The target was an anti-sigma factor antagonist from Bacteroidales: MEKYEIHSVGSVLDSNTSGDEQAKIVALIEQGHSVALDLSGCSYVSSAGLRVMLYAFKLAKAKSRDVCLVGVSQEVKDVMHMTGFDKFFRFYQTLDELSQP

The starting binder was a nanobody (VHH): EVQLLESGGGLVQPGGSLRLSCAASGFTLPVFASSWVRQAPGKGPEWVSGIVPSIDLIYYADSVKGRFTISRDNSKNTLYLQMNSLRAEDTAVYYCAKLVIDDEYRYRLYRGQGTLVTVSS

A model of the two together, with the target as the first chain:
Amino acid sequence: MEKYEIHSVGSVLDSNTSGDEQAKIVALIEQGHSVALDLSGCSYVSSAGLRVMLYAFKLAKAKSRDVCLVGVSQEVKDVMHMTGFDKFFRFYQTLDELSQP
Amino acid sequence: EVQLLESGGGLVQPGGSLRLSCAASGFTLPVFASSWVRQAPGKGPEWVSGIVPSIDLIYYADSVKGRFTISRDNSKNTLYLQMNSLRAEDTAVYYCAKLVIDDEYRYRLYRGQGTLVTVSS
């Protein structure tokens, strides 16, 4: 089972919050962790937020680690499918699903 | 008004090459991501390749890696797909797609009318 460090995003991931969120996520990946980004409490993801998620993927891949997404809205999933971003991430509905095979 | 105009499709033999172009105009917001999507007869859309300029990300579907190259020319506002070593399975209508994120919490995906690529003996 992949072991993830869980990082829960606040209610909004936008240009105002994304810098702080990126710094926290990057620190976890640089420590050698795979990261589960919990977006279940996040109601909005801007272009800055999508950039953070894609950057986290890029950094994790360079370190042979993984980033998964938890609780992402259907609207964001649809955008990710049409752009091919969905190929970068494993998606889970809840954090409890991370402990399943 | 936003326009995406694909060109460069045609009939080609297996092993051949084509270069697709997508000329873009009328965007008032920055484009977050550009991609190529294809749709074979009787099948759903399949994503092929994309680029996210702000993070220097270029990516490909496994089925086309090593054969296709996405690029762009910002001076002409044009996206390209160089397709080499074409196979019958690459036969499809190819669409250029561009993602813009509206400041009102909306994702807008723009897609052109497509250009047909037929790979046949």
């Amino acid at each position: 089972m992949e072991k993830y460090e869980i990082h829960s995003v606040g209610s909004v991931l936008d240009s105002n919050t994304s810098g702080d969120e990126q710094a926290k996520i990057v620190a976890l990946i640089e420590q050698g962790h795979s990261v589960a980004l919990d977006l279940s409490g996040c109601s909005y993801v801007s272009s800055a937020g999508l950039r953070v998620m894609l950057y986290a993927f890029k950094l994790a891949k360079a370190k042979s680690r993984d980033v998964c997404l938890v609780g992402v809205s259907q609207e964001v999933k649809d955008v990710m499918h049409m752009t091919g971003f969905d190929k970068f991430f494993r998606f889970y509905q809840t954090l409890d699903e991370l402990s399943q095979p | 008004e936003v326009q995406l105009l694909e060109s460069g499709g045609g009939l080609v033999q297996p092993g051949g090459s084509l270069r697709l172009s997508c000329a873009a105009s009328g965007f008032t917001l920055p484009v977050f991501a550009s991609s190529w999507v294809r749709q074979a007869p009787g099948k759903g859309p399949e994503w092929v390749s994309g680029i996210v300029p702000s993070i220097d990300l270029i990516y490909y579907a496994d089925s086309v890696k090593g054969r296709f190259t996405i690029s762009r020319d910002n001076s002409k506002n044009t996206l390209y797909l160089q397709m080499n070593s074409l196979r019958a399975e690459d036969t499809a209508v190819y669409y250029c797609a561009k993602l813009v994120i509206d400041d009102e919490y909306r994702y807008r995906l723009y897609r052109g009318q497509g250009t047909l690529v037929t790979v046949s003996s």

The site was largely helical. On the target, Leu50, Leu54, Val79, Met82, Phe85 and Phe88 formed a hydrophobic surface, accompanied by polar Ser47 and Thr83, basic Arg51, Lys58 and Lys61, and loop residues including Ser15, Tyr44 and Ser46. The nanobody engaged it with all three complementarity-determining regions (CDRs) and framework residue Trp47. Numbering is sequential along each chain and follows no antibody scheme. All structures and outcomes were computed predictions, untested by experiment. Each mutant was built from, and compared with, the best design so far, called the incumbent.

## Mutant 1: p.Leu99Ile and p.Tyr107Glu

With the CDR3 swaps p.Leu99Ile and p.Tyr107Glu in place, predicted binding fell. Residue 99 lay against target Thr83 in both forms. Tyr107 had rested on target Leu50 and Val79 and hydrogen-bonded to the Val45 backbone, whereas glutamate only grazed Val79. A charge probably suited this nonpolar patch poorly, although neither swap was isolated. The starting design remained the incumbent.

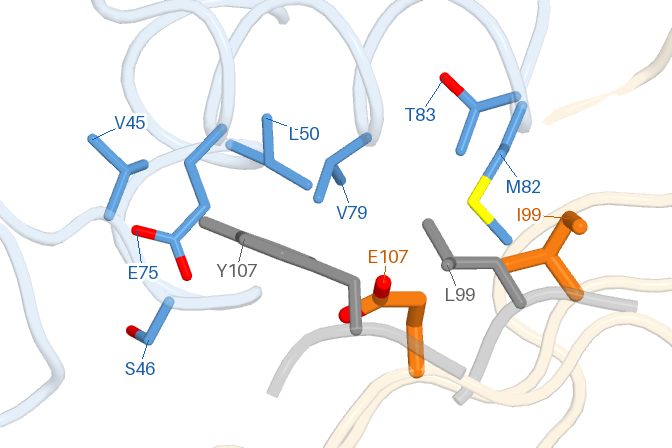
The p.Tyr107Glu and p.Leu99Ile swaps, with old side chains gray, new ones orange and target residues, including Val45, Leu50, Val79 and Thr83, blue. Each close-up shows one of several predicted models, with close polar atoms joined by dashes; only those that persist from model to model count as bonds in the text.

## Mutant 2: p.Tyr59Val

With p.Tyr59Val introduced in CDR2, modelled affinity held roughly steady, and the swap was set aside. Valine lost tyrosine's hydrogen bond to the target Thr83 backbone but still touched Phe85 and Phe88, suggesting that this bond brought little net benefit.

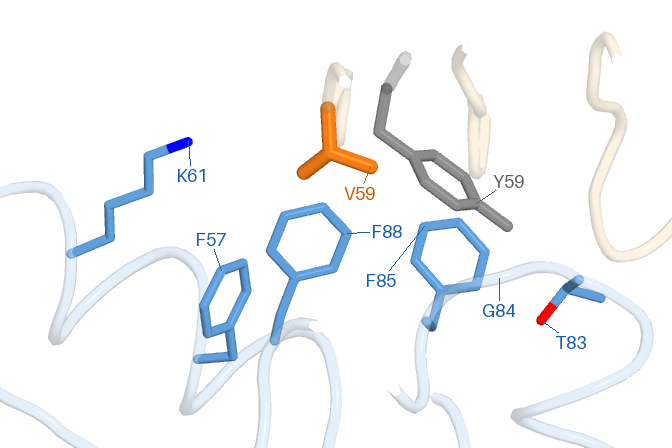
The p.Tyr59Val swap beside target Thr83, Phe85 and Phe88.

## Mutant 3: p.Ile101Phe

Making p.Ile101Phe in CDR3 was predicted to improve binding. Isoleucine had contacted only target Ser47, while phenylalanine also reached Leu50. The larger ring plausibly buried more of the hydrophobic surface. This mutant became the incumbent.

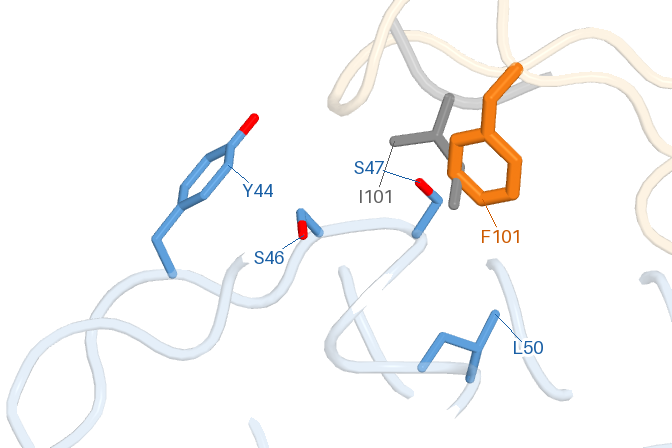
The p.Ile101Phe swap beside target Ser47 and Leu50.

## Mutant 4: p.Phe32Ile

Placed in the incumbent, the CDR1 swap p.Phe32Ile appeared unfavorable to predicted binding. Phe32 had spanned target Ser47, Leu50, Arg51, Leu54 and Phe85, but isoleucine merely brushed Arg51. A shorter, branched side chain seemed unable to replace the broad ring, and Phe32 stayed.

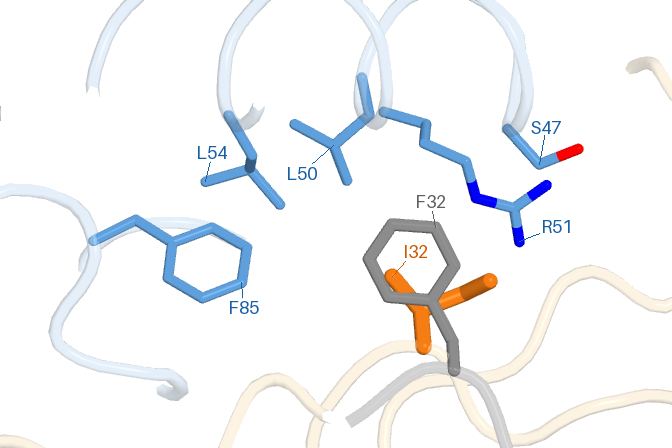
The p.Phe32Ile swap with target Leu50, Arg51, Leu54 and Phe85.

## Mutant 5: p.Tyr107Pro

With p.Tyr107Pro in CDR3, computed binding rose, and the swap was carried forward. In the incumbent, Tyr107 lay against target Val79 and Met82, and proline did the same, so the contacts did not explain the gain. Proline may have steadied the loop by restricting its backbone while keeping the contact nonpolar.

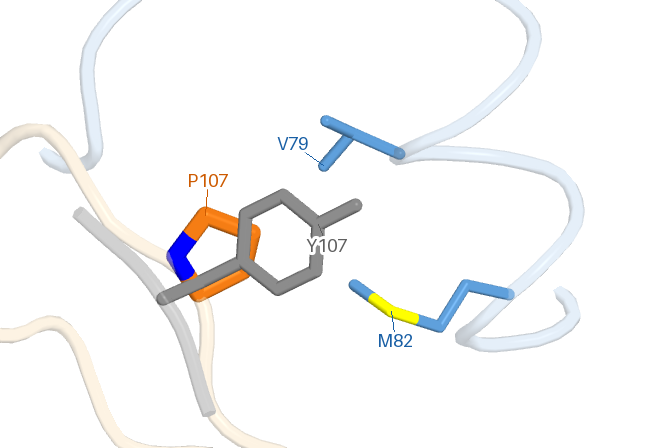
The p.Tyr107Pro swap beside target Val79 and Met82.

## Mutant 6: p.Leu57Phe

With p.Leu57Phe introduced in CDR2, predicted affinity was about the same. The ring kept leucine's contact with target Lys58 and added target Phe57 and Phe88. Wider contact thus brought no evident advantage, and the binder retained Leu57.

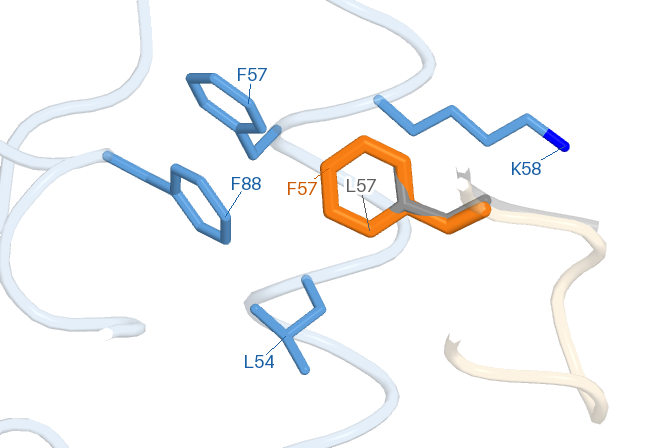
The p.Leu57Phe swap with target Phe57, Lys58 and Phe88.

## Mutant 7: p.Tyr105Met

Making p.Tyr105Met in CDR3 was expected to leave binding essentially untouched. Both side chains leaned on target Tyr44, which suggested that the binder needed no aromatic ring here. The incumbent stood.

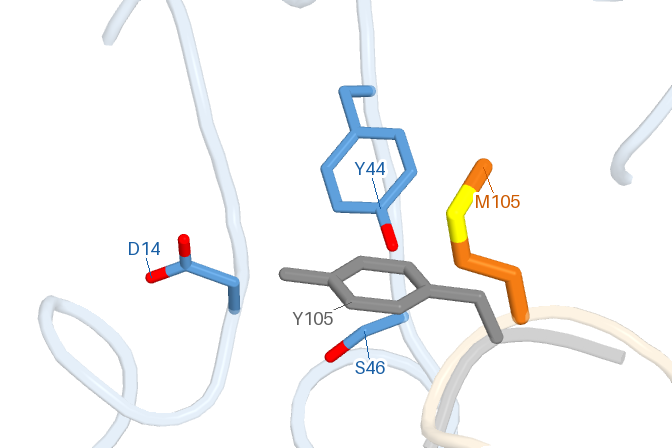
The p.Tyr105Met swap near target Asp14, Tyr44 and Ser46.

## Mutant 8: p.Phe32Pro and p.Tyr105Met

Together, p.Phe32Pro and p.Tyr105Met appeared highly unfavorable to modelled binding and were dropped. Proline reduced the broad CDR1 contact to a faint touch on target Arg51, which also lost its contacts with binder Ser54 and Ile55. Met105 made a backbone hydrogen bond to target Tyr44. Because p.Tyr105Met alone had been neutral, the swap at 32 was the likelier cause.

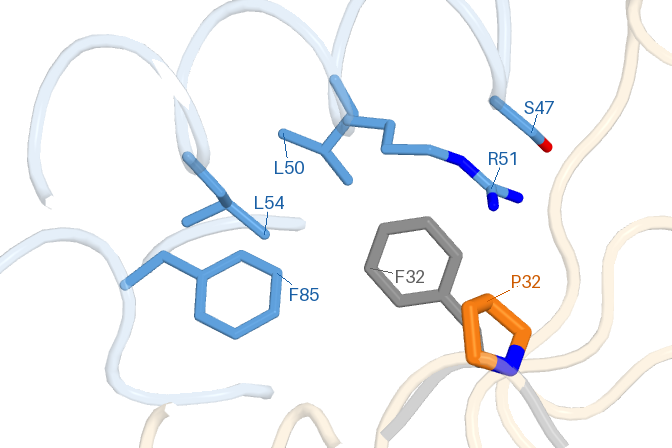
The p.Phe32Pro swap with target Leu50, Arg51 and Leu54.

## Mutant 9: p.Tyr105Thr

With p.Tyr105Thr in place, predicted binding stayed about level. Threonine left target Tyr44 and found no stable partner, while binder Asp103 gained a backbone hydrogen bond to target Ser47. The Tyr44 contact seemed dispensable or readily offset. The swap was not kept.

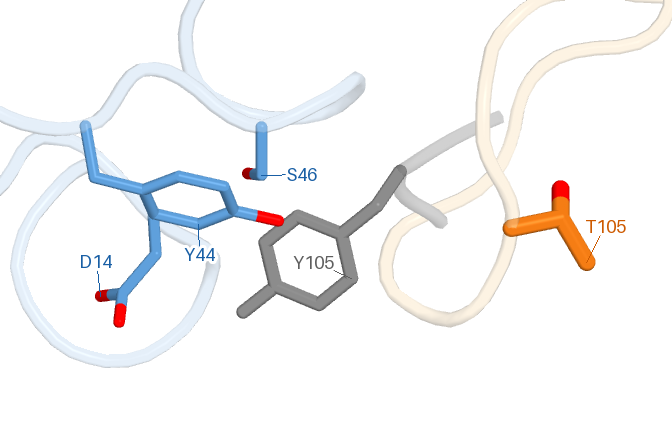
The p.Tyr105Thr swap near target Asp14, Tyr44 and Ser46.

## Mutant 10: p.Leu109Ile

With p.Leu109Ile introduced in CDR3, computed affinity scarcely moved, and Leu109 stayed. Both residues sat against target Met82, consistent with a position that accepted different branching in a hydrophobic side chain of equal size.

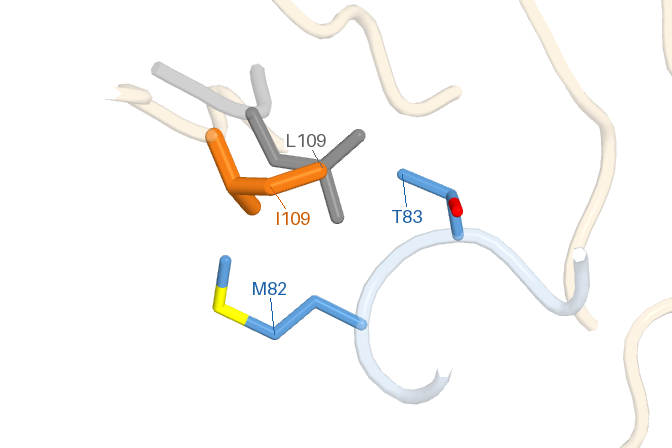
The p.Leu109Ile swap beside target Met82 and Thr83.

## Mutant 11: p.Val52Ile and p.Tyr59Met

Making p.Val52Ile and p.Tyr59Met in CDR2 was predicted to improve binding, and both entered the incumbent. Ile52 kept valine's contact with target Phe85 and added Leu54. Met59 retained target Phe85 and Phe88 and extended to target Phe57 and Lys61, perhaps because its flexible chain fitted among the rings. Binder Phe32 and Ala33 also settled against target Thr83. This comparison could not divide the credit between the swaps.

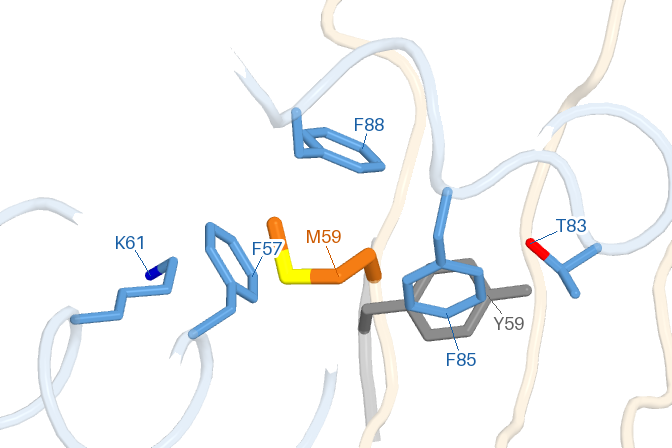
The p.Tyr59Met swap with target Phe57, Lys61, Phe85 and Phe88.

## Mutant 12: p.Met59Tyr and p.Glu104Val

Placed in the incumbent, p.Met59Tyr and p.Glu104Val appeared strongly unfavorable to predicted binding. Tyr59 hydrogen-bonded to the target Thr83 backbone but lost target Phe57 and Lys61. In CDR3, Glu104 had hydrogen-bonded to target Ser15 and Ser46 and, backbone to backbone, to Ser47. Valine, with no polar side-chain group, made no lasting contact. Either loss could have mattered, and neither swap was kept.

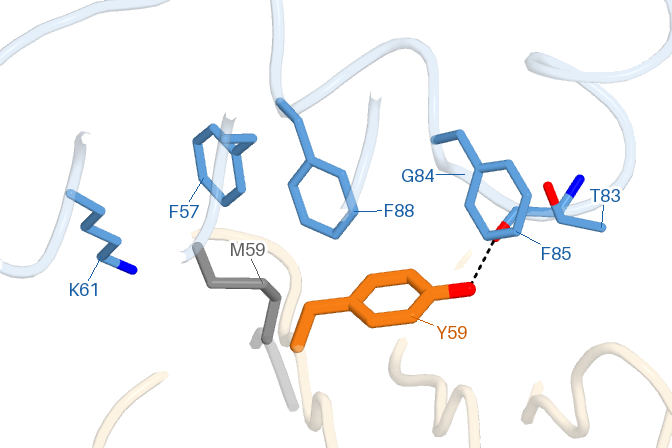
The p.Met59Tyr swap with target Phe57, Lys61 and Thr83.

## Mutant 13: p.Leu57Val and p.Glu104Asn

With p.Leu57Val and p.Glu104Asn in place, modelled binding fell sharply, so the incumbent stood. Valine kept target Lys58 but lost target Phe57 and Phe85. Asparagine, though polar, held none of glutamate's bonds to the target serines, possibly for lack of reach or charge. The two effects were not separated.

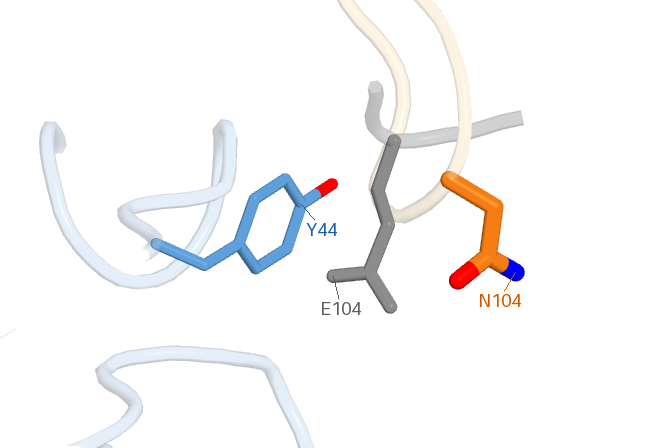
The p.Glu104Asn swap near target Tyr44, with the old binder laid onto the new pose.

## Mutant 14: p.Leu109Val

With p.Leu109Val introduced, predicted affinity fell steeply, and the swap was rejected. Valine still touched target Met82, but binder Leu99 shifted from Met82 to Thr83, and binder Phe32 and Met59 lost target Thr83 and Lys61, respectively. Since isoleucine had been tolerated in an earlier incumbent, valine may have been too small to support the surrounding packing.

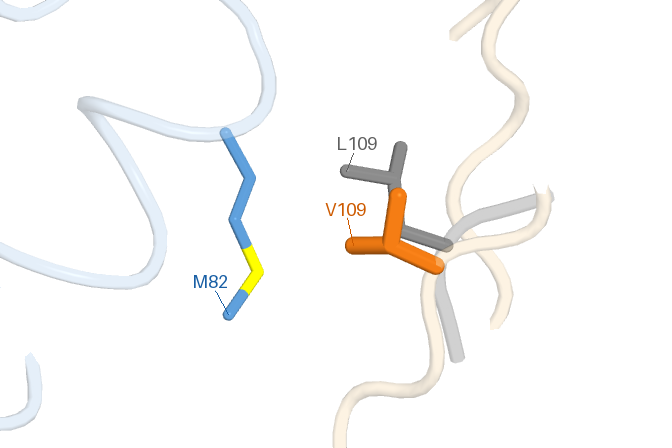
The p.Leu109Val swap beside target Met82.

## Mutant 15: p.Phe32Met and p.Asp56Tyr

Making p.Phe32Met and p.Asp56Tyr was expected to compromise binding severely. Methionine kept target Leu50 and Arg51 but lost Ser47, Leu54 and Thr83. In CDR2, residue 56 retained its backbone hydrogen bond to target Lys58. The contacts pointed toward the missing ring at 32, although neither swap was isolated. Both were discarded.

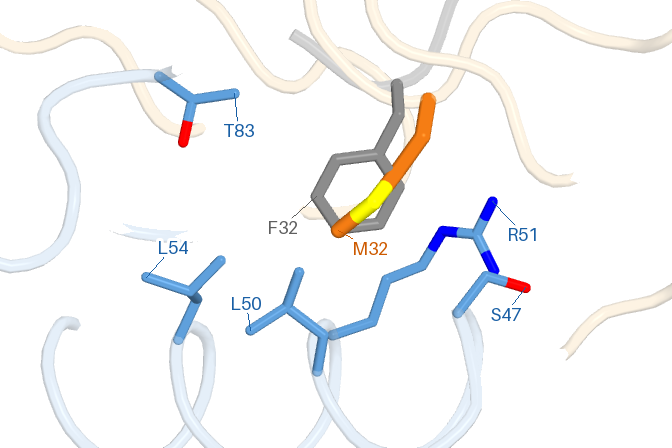
The p.Phe32Met swap with target Leu50, Arg51, Leu54 and Thr83.

## Mutant 16: p.Phe32Leu and p.Ile55Val

Together, p.Phe32Leu and p.Ile55Val appeared very unfavorable to computed binding and were not adopted. Binder Phe32 and the CDR2 residue Ile55 had both covered target Arg51 and Leu54, with Ile55 also reaching target Tyr55. Shrinking both may have undermined this shared patch, but the mutant could not be placed reliably on the target, leaving its contacts unknown.

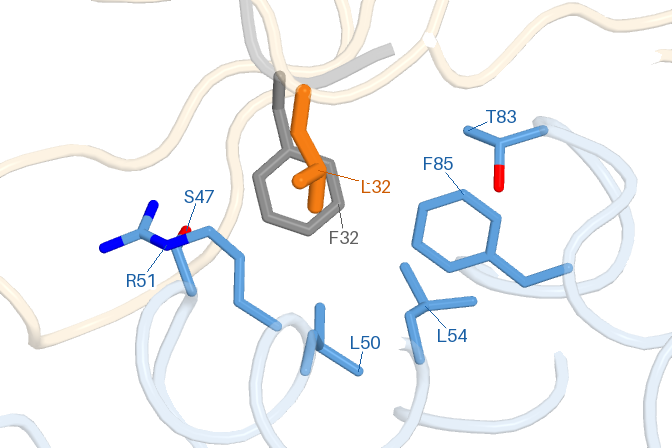
The p.Phe32Leu swap with target Leu50, Arg51 and Leu54.

## Mutant 17: p.Met59Tyr

With p.Met59Tyr alone in place, predicted binding fell sharply, and Met59 stayed. Tyrosine again exchanged contacts with target Phe57 and Lys61 for a hydrogen bond to the Thr83 backbone, while binder Phe32 and Ala33 lost Thr83. Alongside Ile52, methionine's fit seemed worth more than that bond. This swap could also account for the fall in mutant 12, leaving the contribution of Glu104 uncertain.

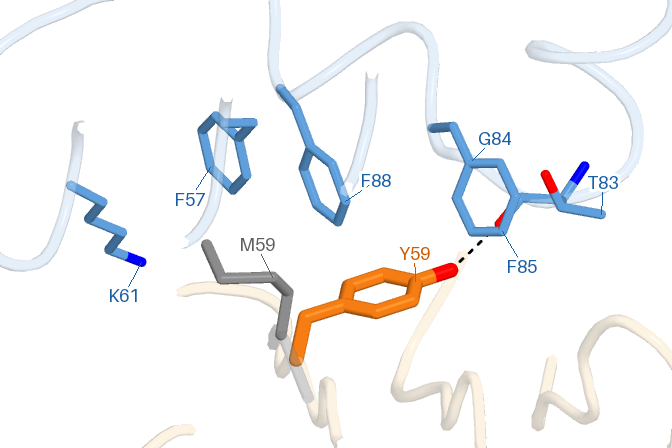
The p.Met59Tyr swap with target Phe57, Lys61, Thr83 and Phe85.

## The preferred design

Mutant 11 was the best overall, carrying p.Val52Ile, p.Tyr59Met, p.Ile101Phe and p.Tyr107Pro. It ranked far above the start, and its interface was predicted with confidence.

Its sequence was: EVQLLESGGGLVQPGGSLRLSCAASGFTLPVFASSWVRQAPGKGPEWVSGIIPSIDLIMYADSVKGRFTISRDNSKNTLYLQMNSLRAEDTAVYYCAKLVFDDEYRPRLYRGQGTLVTVSS

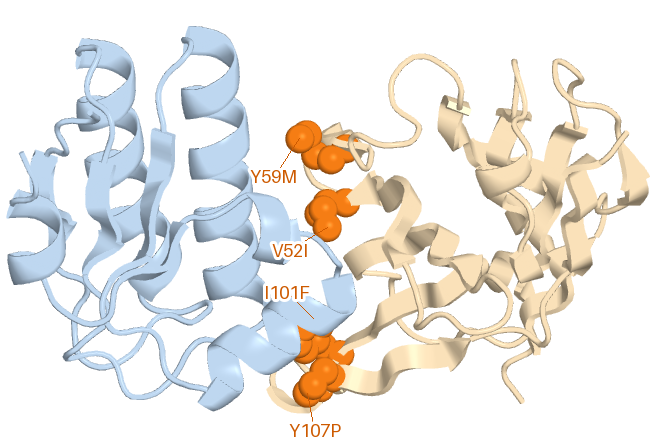
The final complex, with the target pale blue, the binder pale orange and side chains that differ from the start as orange spheres.

The predictions favored a binder that covered the target's helices with well-fitted nonpolar side chains. At binder position 32 they preferred phenylalanine, lying across target Leu50, Arg51 and Leu54; every mutant replacing it ranked lower. In CDR2 they favored flexible Met59 among target Phe57, Phe85 and Phe88, supported by aliphatic residues at 52, 55 and 57. In CDR3 they favored an aromatic ring at 101 and, against target Met82, proline at 107 and a leucine-sized side chain at 109. Glu104 appeared worth keeping for its hydrogen bonds to the target serines, although it was never varied alone, whereas position 105 was permissive.

The predictions argued against shrinking binder residue 32 or 109, pairing Tyr59 with Ile52 and, more tentatively, placing a negative charge at 107.